# Side-chain swaps in a minibinder against HI_1161

A tryptophan sits in a loop of the bacterial putative esterase HI_1161, offering a binder both a broad ring to lean on and a hydrogen-bond donor.

Target sequence: MLWKKTFTLENLNQLCSNSAVSHLGIEISAFGEDWIEATMPVDHRTMQPFGVLHGGVSVALAETIGSLAGSLCLEEGKTVVGLDINANHLRPVRSGKVTARATPINLGRNIQVWQIDIRTEENKLCCVSRLTLSVINL

Starting 63-residue minibinder: QLTDQELLKELSKELKKEGAELYVTNNEKTVYYRDKKGNRHSVEYDKDVKPAVKEMIAEVKAQ

The predicted pose of the binder on its target:
Amino acid sequence: MLWKKTFTLENLNQLCSNSAVSHLGIEISAFGEDWIEATMPVDHRTMQPFGVLHGGVSVALAETIGSLAGSLCLEEGKTVVGLDINANHLRPVRSGKVTARATPINLGRNIQVWQIDIRTEENKLCCVSRLTLSVINL
Amino acid sequence: QLTDQELLKELSKELKKEGAELYVTNNEKTVYYRDKKGNRHSVEYDKDVKPAVKEMIAEVKAQ
Repeated sequence: MLWKKTFTLENLNQLCSNSAVSHLGIEISAFGEDWIEATMPVDHRTMQPFGVLHGGVSVALAETIGSLAGSLCLEEGKTVVGLDINANHLRPVRSGKVTARATPINLGRNIQVWQIDIRTEENKLCCVSRLTLSVINL
Repeated sequence: QLTDQELLKELSKELKKEGAELYVTNNEKTVYYRDKKGNRHSVEYDKDVKPAVKEMIAEVKAQ
């Protein structure tokens, strides 16, 4: 199992309370051995002015789940900070919710690289993102 | 007493012997895996996953 920290989905969502994460309706929704997921609604909180999911808000979702994943795979006393994120927006989304899944590309001692794929309820890829994180001591 | 992480690690180890993968989900509040035939085996949890994880460990070992 990739995760070194102890956590529950409930505790992770509590950590996100009273923040931009909860304000956007992002919820940490599932995990497995080497992946973790969050959901986000497509509604007035996350849409751009013409009624599709805002590309920048998709990136906020990707950064959220990727940074969380990066921290959870480290021992207590370590965490991560974001260095760079990129994304390609592949498909407009007008309703429902999207799911972001973070999976590791490379977990170095000092630098981590994560893949984040964002999919519609119909399981169609709408955004791909790559997140680079720096490991820090607390 | 074992932590959530220690129990999940034990379950993951048993599931790997079967070529299966562990899933924990909040929307259904379940711990589950899929067997080689694609059948889903799940145990529901309330807030604490430990009872569900222990039940699933016993189930997998009994197969």

Every structure and binding effect described here was computed rather than measured.

Initially, the binder's Val24 and Asn26 formed backbone hydrogen bonds with target Phe31 and Ser29, while its Glu21 and Tyr23 met the tryptophan, Trp35. From the binder's first helix, Leu8 reached target Phe31, and Ser12 and Lys16 engaged target Glu33. Each candidate was built from, and compared with, the best design so far, called the reference.

## Lys9→Ser

The predicted call on Lys9→Ser: better. On the binder's first helix, lysine had found no steady partner, whereas serine hydrogen-bonded to the backbone of target Met1. A short hydroxyl side chain probably suited this close approach. The swap was kept.

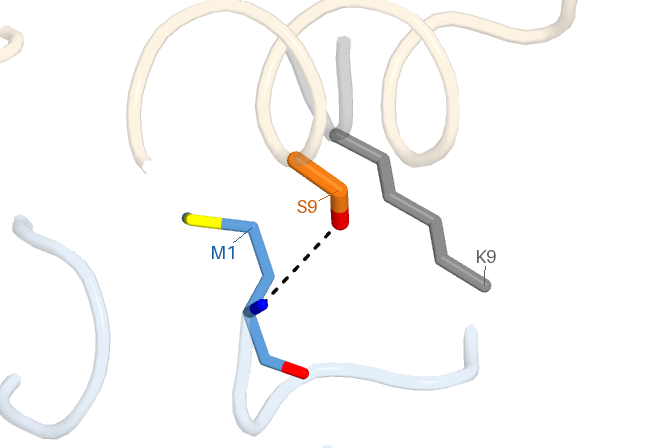
Lys9→Ser beside target Met1, with the old side chain gray, the new one orange and the target blue. Dashes in these pictures mark polar contacts in a single prediction; the text goes by what most predictions agree on, which may be fewer bonds.

## Arg34→Phe

Versus the reference, the Arg34→Phe candidate was predicted to be the weaker binder. Neither side chain engaged the target from the binder's second strand, so the contacts left this unexplained. Arginine stayed.

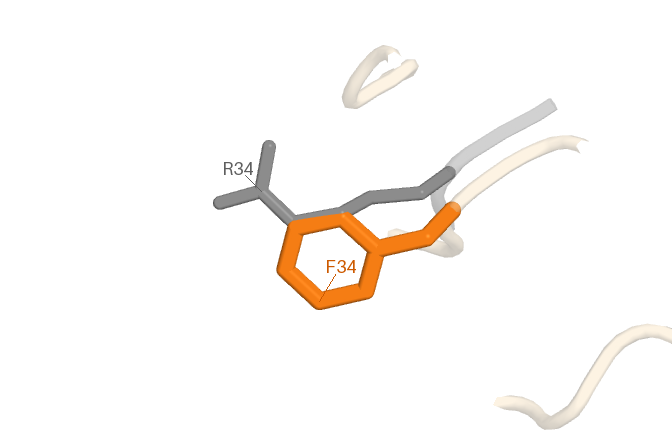
Arg34→Phe, with no target residue close enough to draw.

## Gln5→Ile + Ser12→His

Modeling suggested that, upon Gln5→Ile + Ser12→His, the binder lost a great deal of affinity. On its first helix, Gln5 had skimmed the target's N-terminal loop and Ser12 had hydrogen-bonded to target Glu33. A bulky histidine may have disrupted that bond, but the candidate could not be placed reliably. Both swaps were dropped.

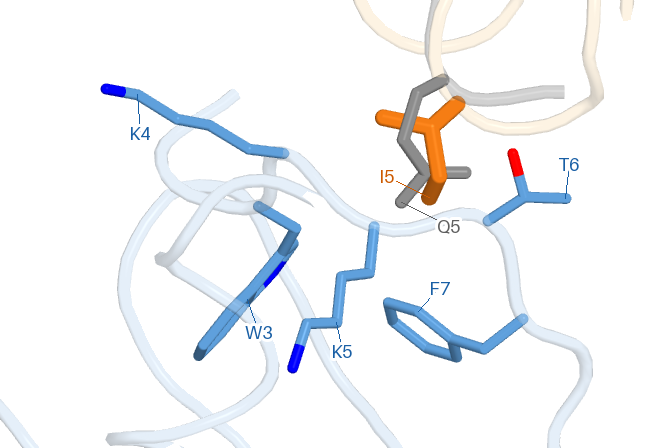
Gln5→Ile near target Trp3, Lys4, Lys5, Thr6 and Phe7.

## Glu21→Ser + Leu22→Glu

The computed call on Glu21→Ser + Leu22→Glu: far worse. In this binder loop, Glu21 had hydrogen-bonded to target Trp35 and Leu22 had rested against target Met1. Shortening one and charging the other plausibly spoiled both interactions, though no dependable complex emerged to confirm it. The reference stood.

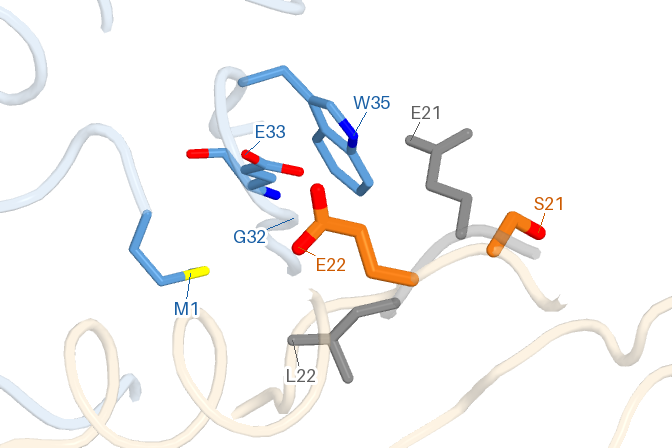
Glu21→Ser + Leu22→Glu laid onto the earlier design's pose, beside target Met1, Gly32, Glu33 and Trp35.

## Lys16→Leu + Lys47→Gln

Against the reference, Lys16→Leu + Lys47→Gln was expected to bind more weakly. Leucine on the binder's first helix only grazed target Glu33, where lysine had formed a salt bridge. Binder loop position 47 remained marginal, near target Glu10, making the lost charge pair the likelier cause. Both lysines stayed.

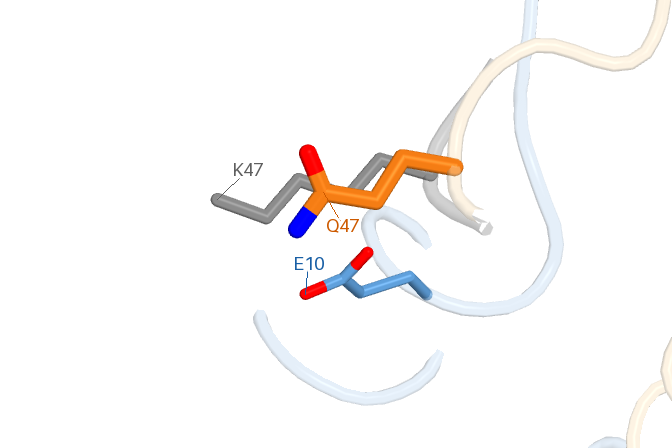
Lys47→Gln near target Glu10.

## Ser9→Arg + Asn27→Lys

Modeling indicated that the binder lost affinity with Ser9→Arg + Asn27→Lys. Arginine hydrogen-bonded to the target backbone at Trp3 instead of Met1. The new loop lysine lay near target Lys97, a possible repulsion, and binder Thr25 lost contact with target Ala30. Either swap could have been responsible, and the pair was discarded.

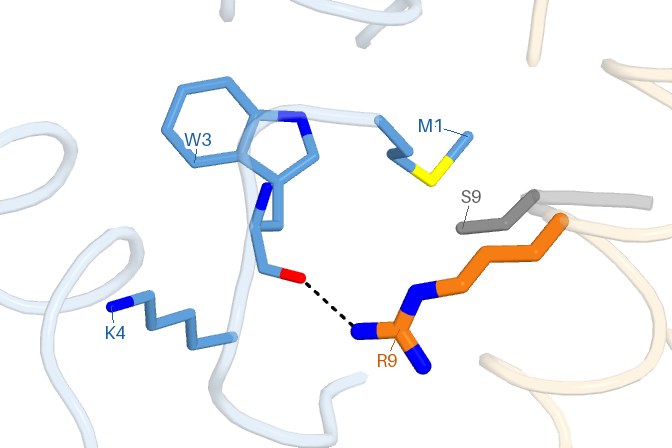
Ser9→Arg beside target Met1, Trp3 and Lys4.

## Gln5→Arg + Leu22→Arg

For Gln5→Arg + Leu22→Arg, the predicted call was far worse. No trustworthy binding arrangement was found. Arginine may have been a poor match both for the lysine-bearing target loop beside binder Gln5 and for the greasy target Met1 beside binder Leu22. Neither swap was kept.

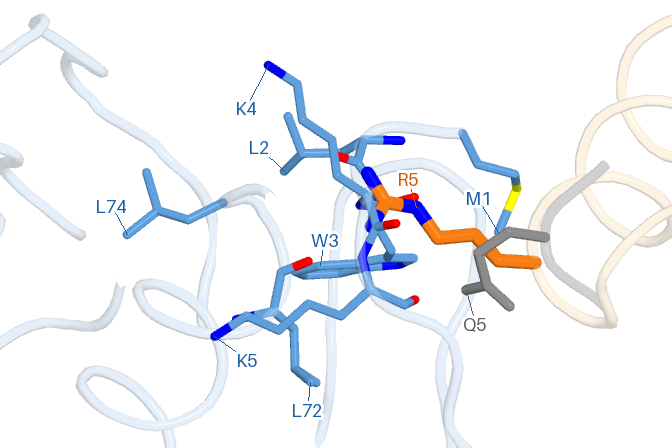
Gln5→Arg laid onto the earlier design's pose, near target Met1 through Lys5, Leu72 and Leu74.

## Gln5→Met + Asn27→Lys

Versus the reference, Gln5→Met + Asn27→Lys was predicted to be the stronger binder. Where glutamine had made glancing contact, binder Met5 nestled against target Met1, Trp3, Phe7 and Phe31. Binder Lys27 merely brushed target Ser29, as asparagine had, and binder Thr25 lost contact with target Ala30. Flexible, nonpolar methionine probably suited the aromatic patch, although it was not tested alone. Both swaps were carried forward.

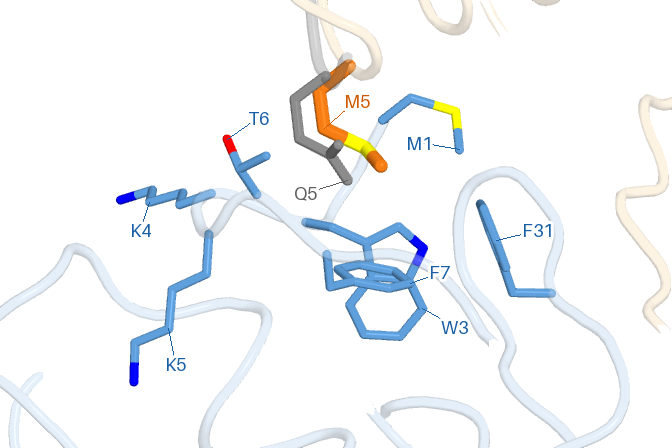
Gln5→Met among target residues including Met1, Trp3, Phe7 and Phe31.

## Glu21→Asp + Tyr45→Leu

Modeling suggested that, after Glu21→Asp + Tyr45→Leu, affinity fell sharply. In this reference, the two binder loop residues had lightly touched target Trp35 and Leu9, respectively, and their smaller replacements made no lasting contact. Binder Met5 also lost its hold on target Trp3, and binder Leu8 on target Phe31, hinting at a shifted helix. The candidate was set aside.

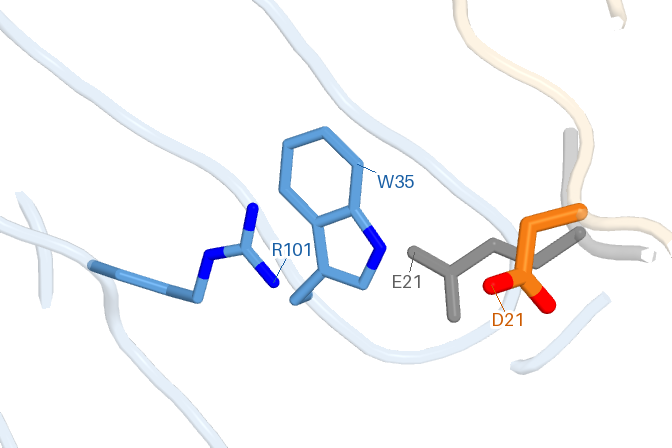
Glu21→Asp near target Trp35 and Arg101.

## Asp4→Ser + Val43→Ala

The computed call on Asp4→Ser + Val43→Ala: better. Binder position 4, on the first helix, remained at the fringe near target Phe7, while position 43, on the third strand, had no steady target partner. The contacts did not explain the gain. This became the reference.

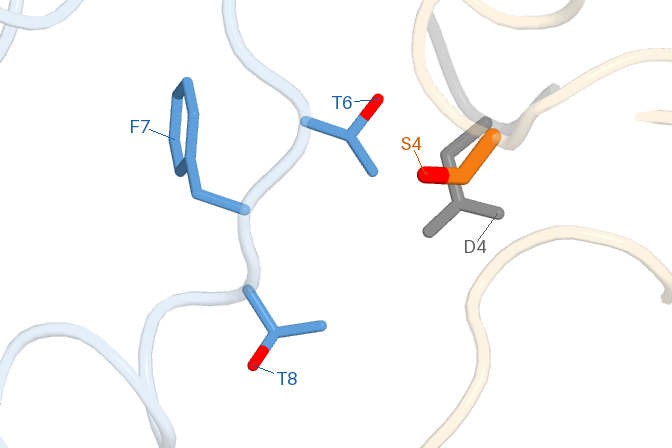
Asp4→Ser near target Thr6, Phe7 and Thr8.

## Glu21→Met

Compared with the reference, Glu21→Met was expected to be a far weaker binder. The binder's glutamate had hydrogen-bonded to target Trp35, whereas methionine found no stable contact. Since the two are similar in length, this lone swap suggested that the hydrogen-bond-accepting carboxylate mattered. Glutamate stayed.

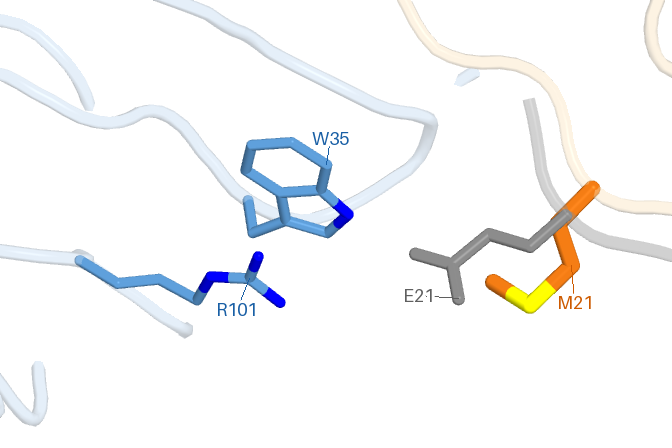
Glu21→Met near target Trp35 and Arg101.

## Glu28→Pro + Glu55→Lys

Modeling suggested that, upon Glu28→Pro + Glu55→Lys, the binder gained affinity. Neither position, in a loop and the second helix respectively, engaged the target before or after. However, binder Lys27 gained a salt bridge with target Glu27, while binder Thr25 lost a hydrogen bond to the backbone of target Ser29. Proline may have stiffened the loop, or removing acids may have suited this acidic surface. Both swaps were kept.

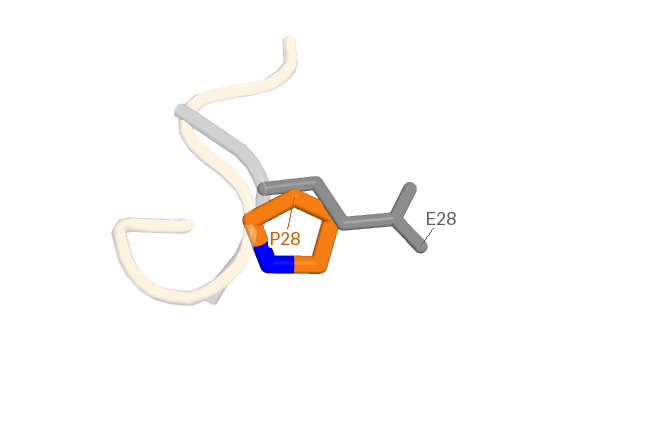
Glu28→Pro, with no target residue near enough to show.

## Lys54→Arg + Met56→Val

The predicted call on Lys54→Arg + Met56→Val: far worse. These second-helix positions made no steady target contact, yet binder Lys16 lost its salt bridge to target Glu33 and binder Met5 shifted from target Met1 to Phe31. Binder Leu22 also came against target Glu33. Valine, a poor helix former, may have disturbed the fold. The reference was unchanged.

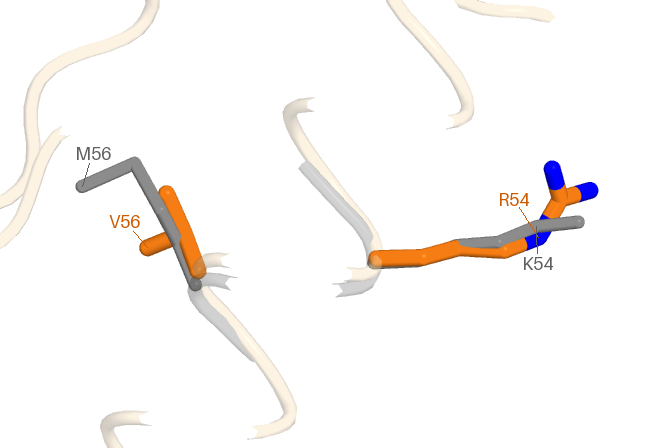
Lys54→Arg + Met56→Val, with no target residue within drawing range.

## Tyr23→Arg + Val24→Phe

Versus the reference, Tyr23→Arg + Val24→Phe was modeled as a much weaker binder. Both first-strand positions kept their target partners, Trp35 and Phe31. Arginine added a salt bridge to target Glu37 but approached the like-charged target Arg101. Meanwhile, binder Met5 and Ser9 came away from target Met1, and Met5 traded target Trp3 for Thr6. Repulsion or extra bulk may have displaced the helix, and both swaps were dropped.

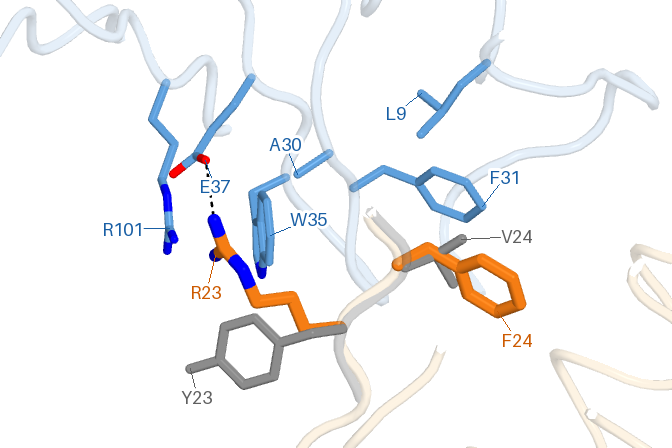
Tyr23→Arg + Val24→Phe among target residues including Phe31, Trp35, Glu37 and Arg101.

## Glu10→Ile + Val53→Ala

Modeling indicated that Glu10→Ile + Val53→Ala cost the binder affinity. Neither position, one on each helix, engaged the target directly. Binder Ser12 gained contact with target Met1, but binder Met5 lost target Met1 and Trp3, and binder Leu8 lost target Phe31. Altered packing within the binder was a possible cause. The pair was discarded.

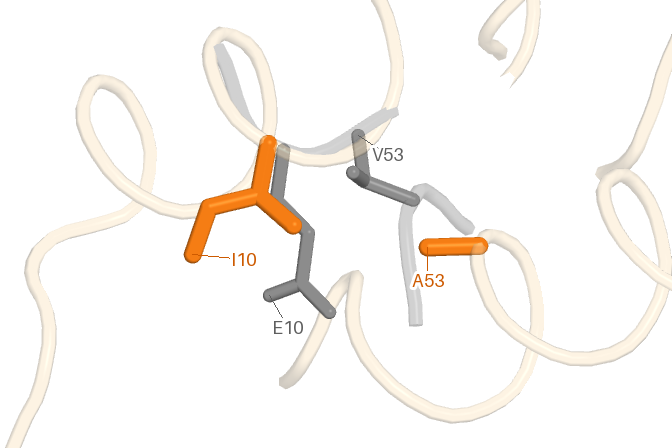
Glu10→Ile + Val53→Ala, with no target residue close enough to appear.

## Met5→Val + Leu22→Val

For Met5→Val + Leu22→Val, the computed call was far worse. Binder Val5 still met target Trp3 and Phe7 but no longer Met1, which binder Val22 only grazed. The hydrogen bond from binder Glu21 to target Trp35 also disappeared, as did the snug fit of binder Lys16 against target Glu33. The valines were nonpolar but probably too short, and neither was kept.

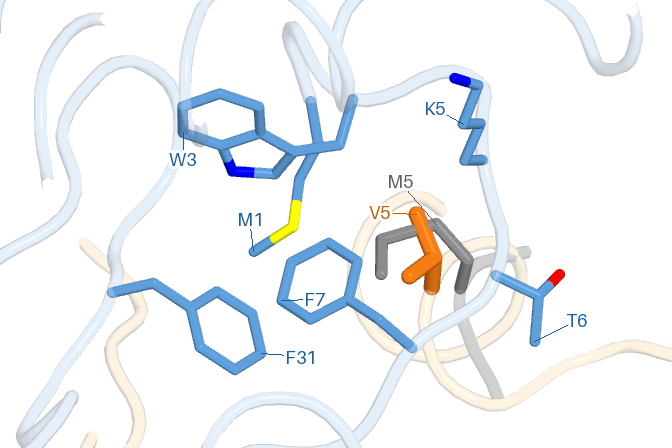
Met5→Val among target residues including Met1, Trp3, Phe7 and Phe31.

## The final design

The best design combined Asp4→Ser + Gln5→Met + Lys9→Ser + Asn27→Lys + Glu28→Pro + Val43→Ala + Glu55→Lys. It was predicted to bind far better than the start, with a confidently modeled interface.

Final sequence: QLTSMELLSELSKELKKEGAELYVTNKPKTVYYRDKKGNRHSAEYDKDVKPAVKKMIAEVKAQ

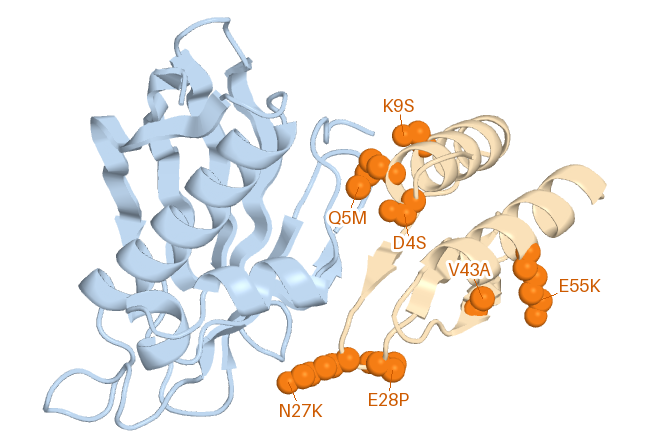
The final complex, with the target pale blue, the binder pale orange and side chains that differ from the start as orange spheres.

## What this target wants from a binder

The predictions favored nonpolar side chains with enough reach for the target's Met1, Trp3, Phe7 and Phe31 patch, supplied by binder Met5, Leu8 and Leu22, with a small Ser9 alongside. Binder Val24 and Asn26 paired with the backbone of the target's strand, and binder Tyr23 leaned on target Trp35.

They also favored matched polar partners: binder Glu21 for target Trp35, binder Ser12 and Lys16 for target Glu33, and binder Lys27 for target Glu27.

The clearest predicted warning was against replacing binder Glu21. Paired swaps also argued, less directly, against charged or shorter residues at binder position 22, branched or charged ones at 5, losing the charge at 16, and arginine at 23 beside a bulkier 24. Even swaps away from the interface deserved caution, since several loosened the first helix's modeled contacts.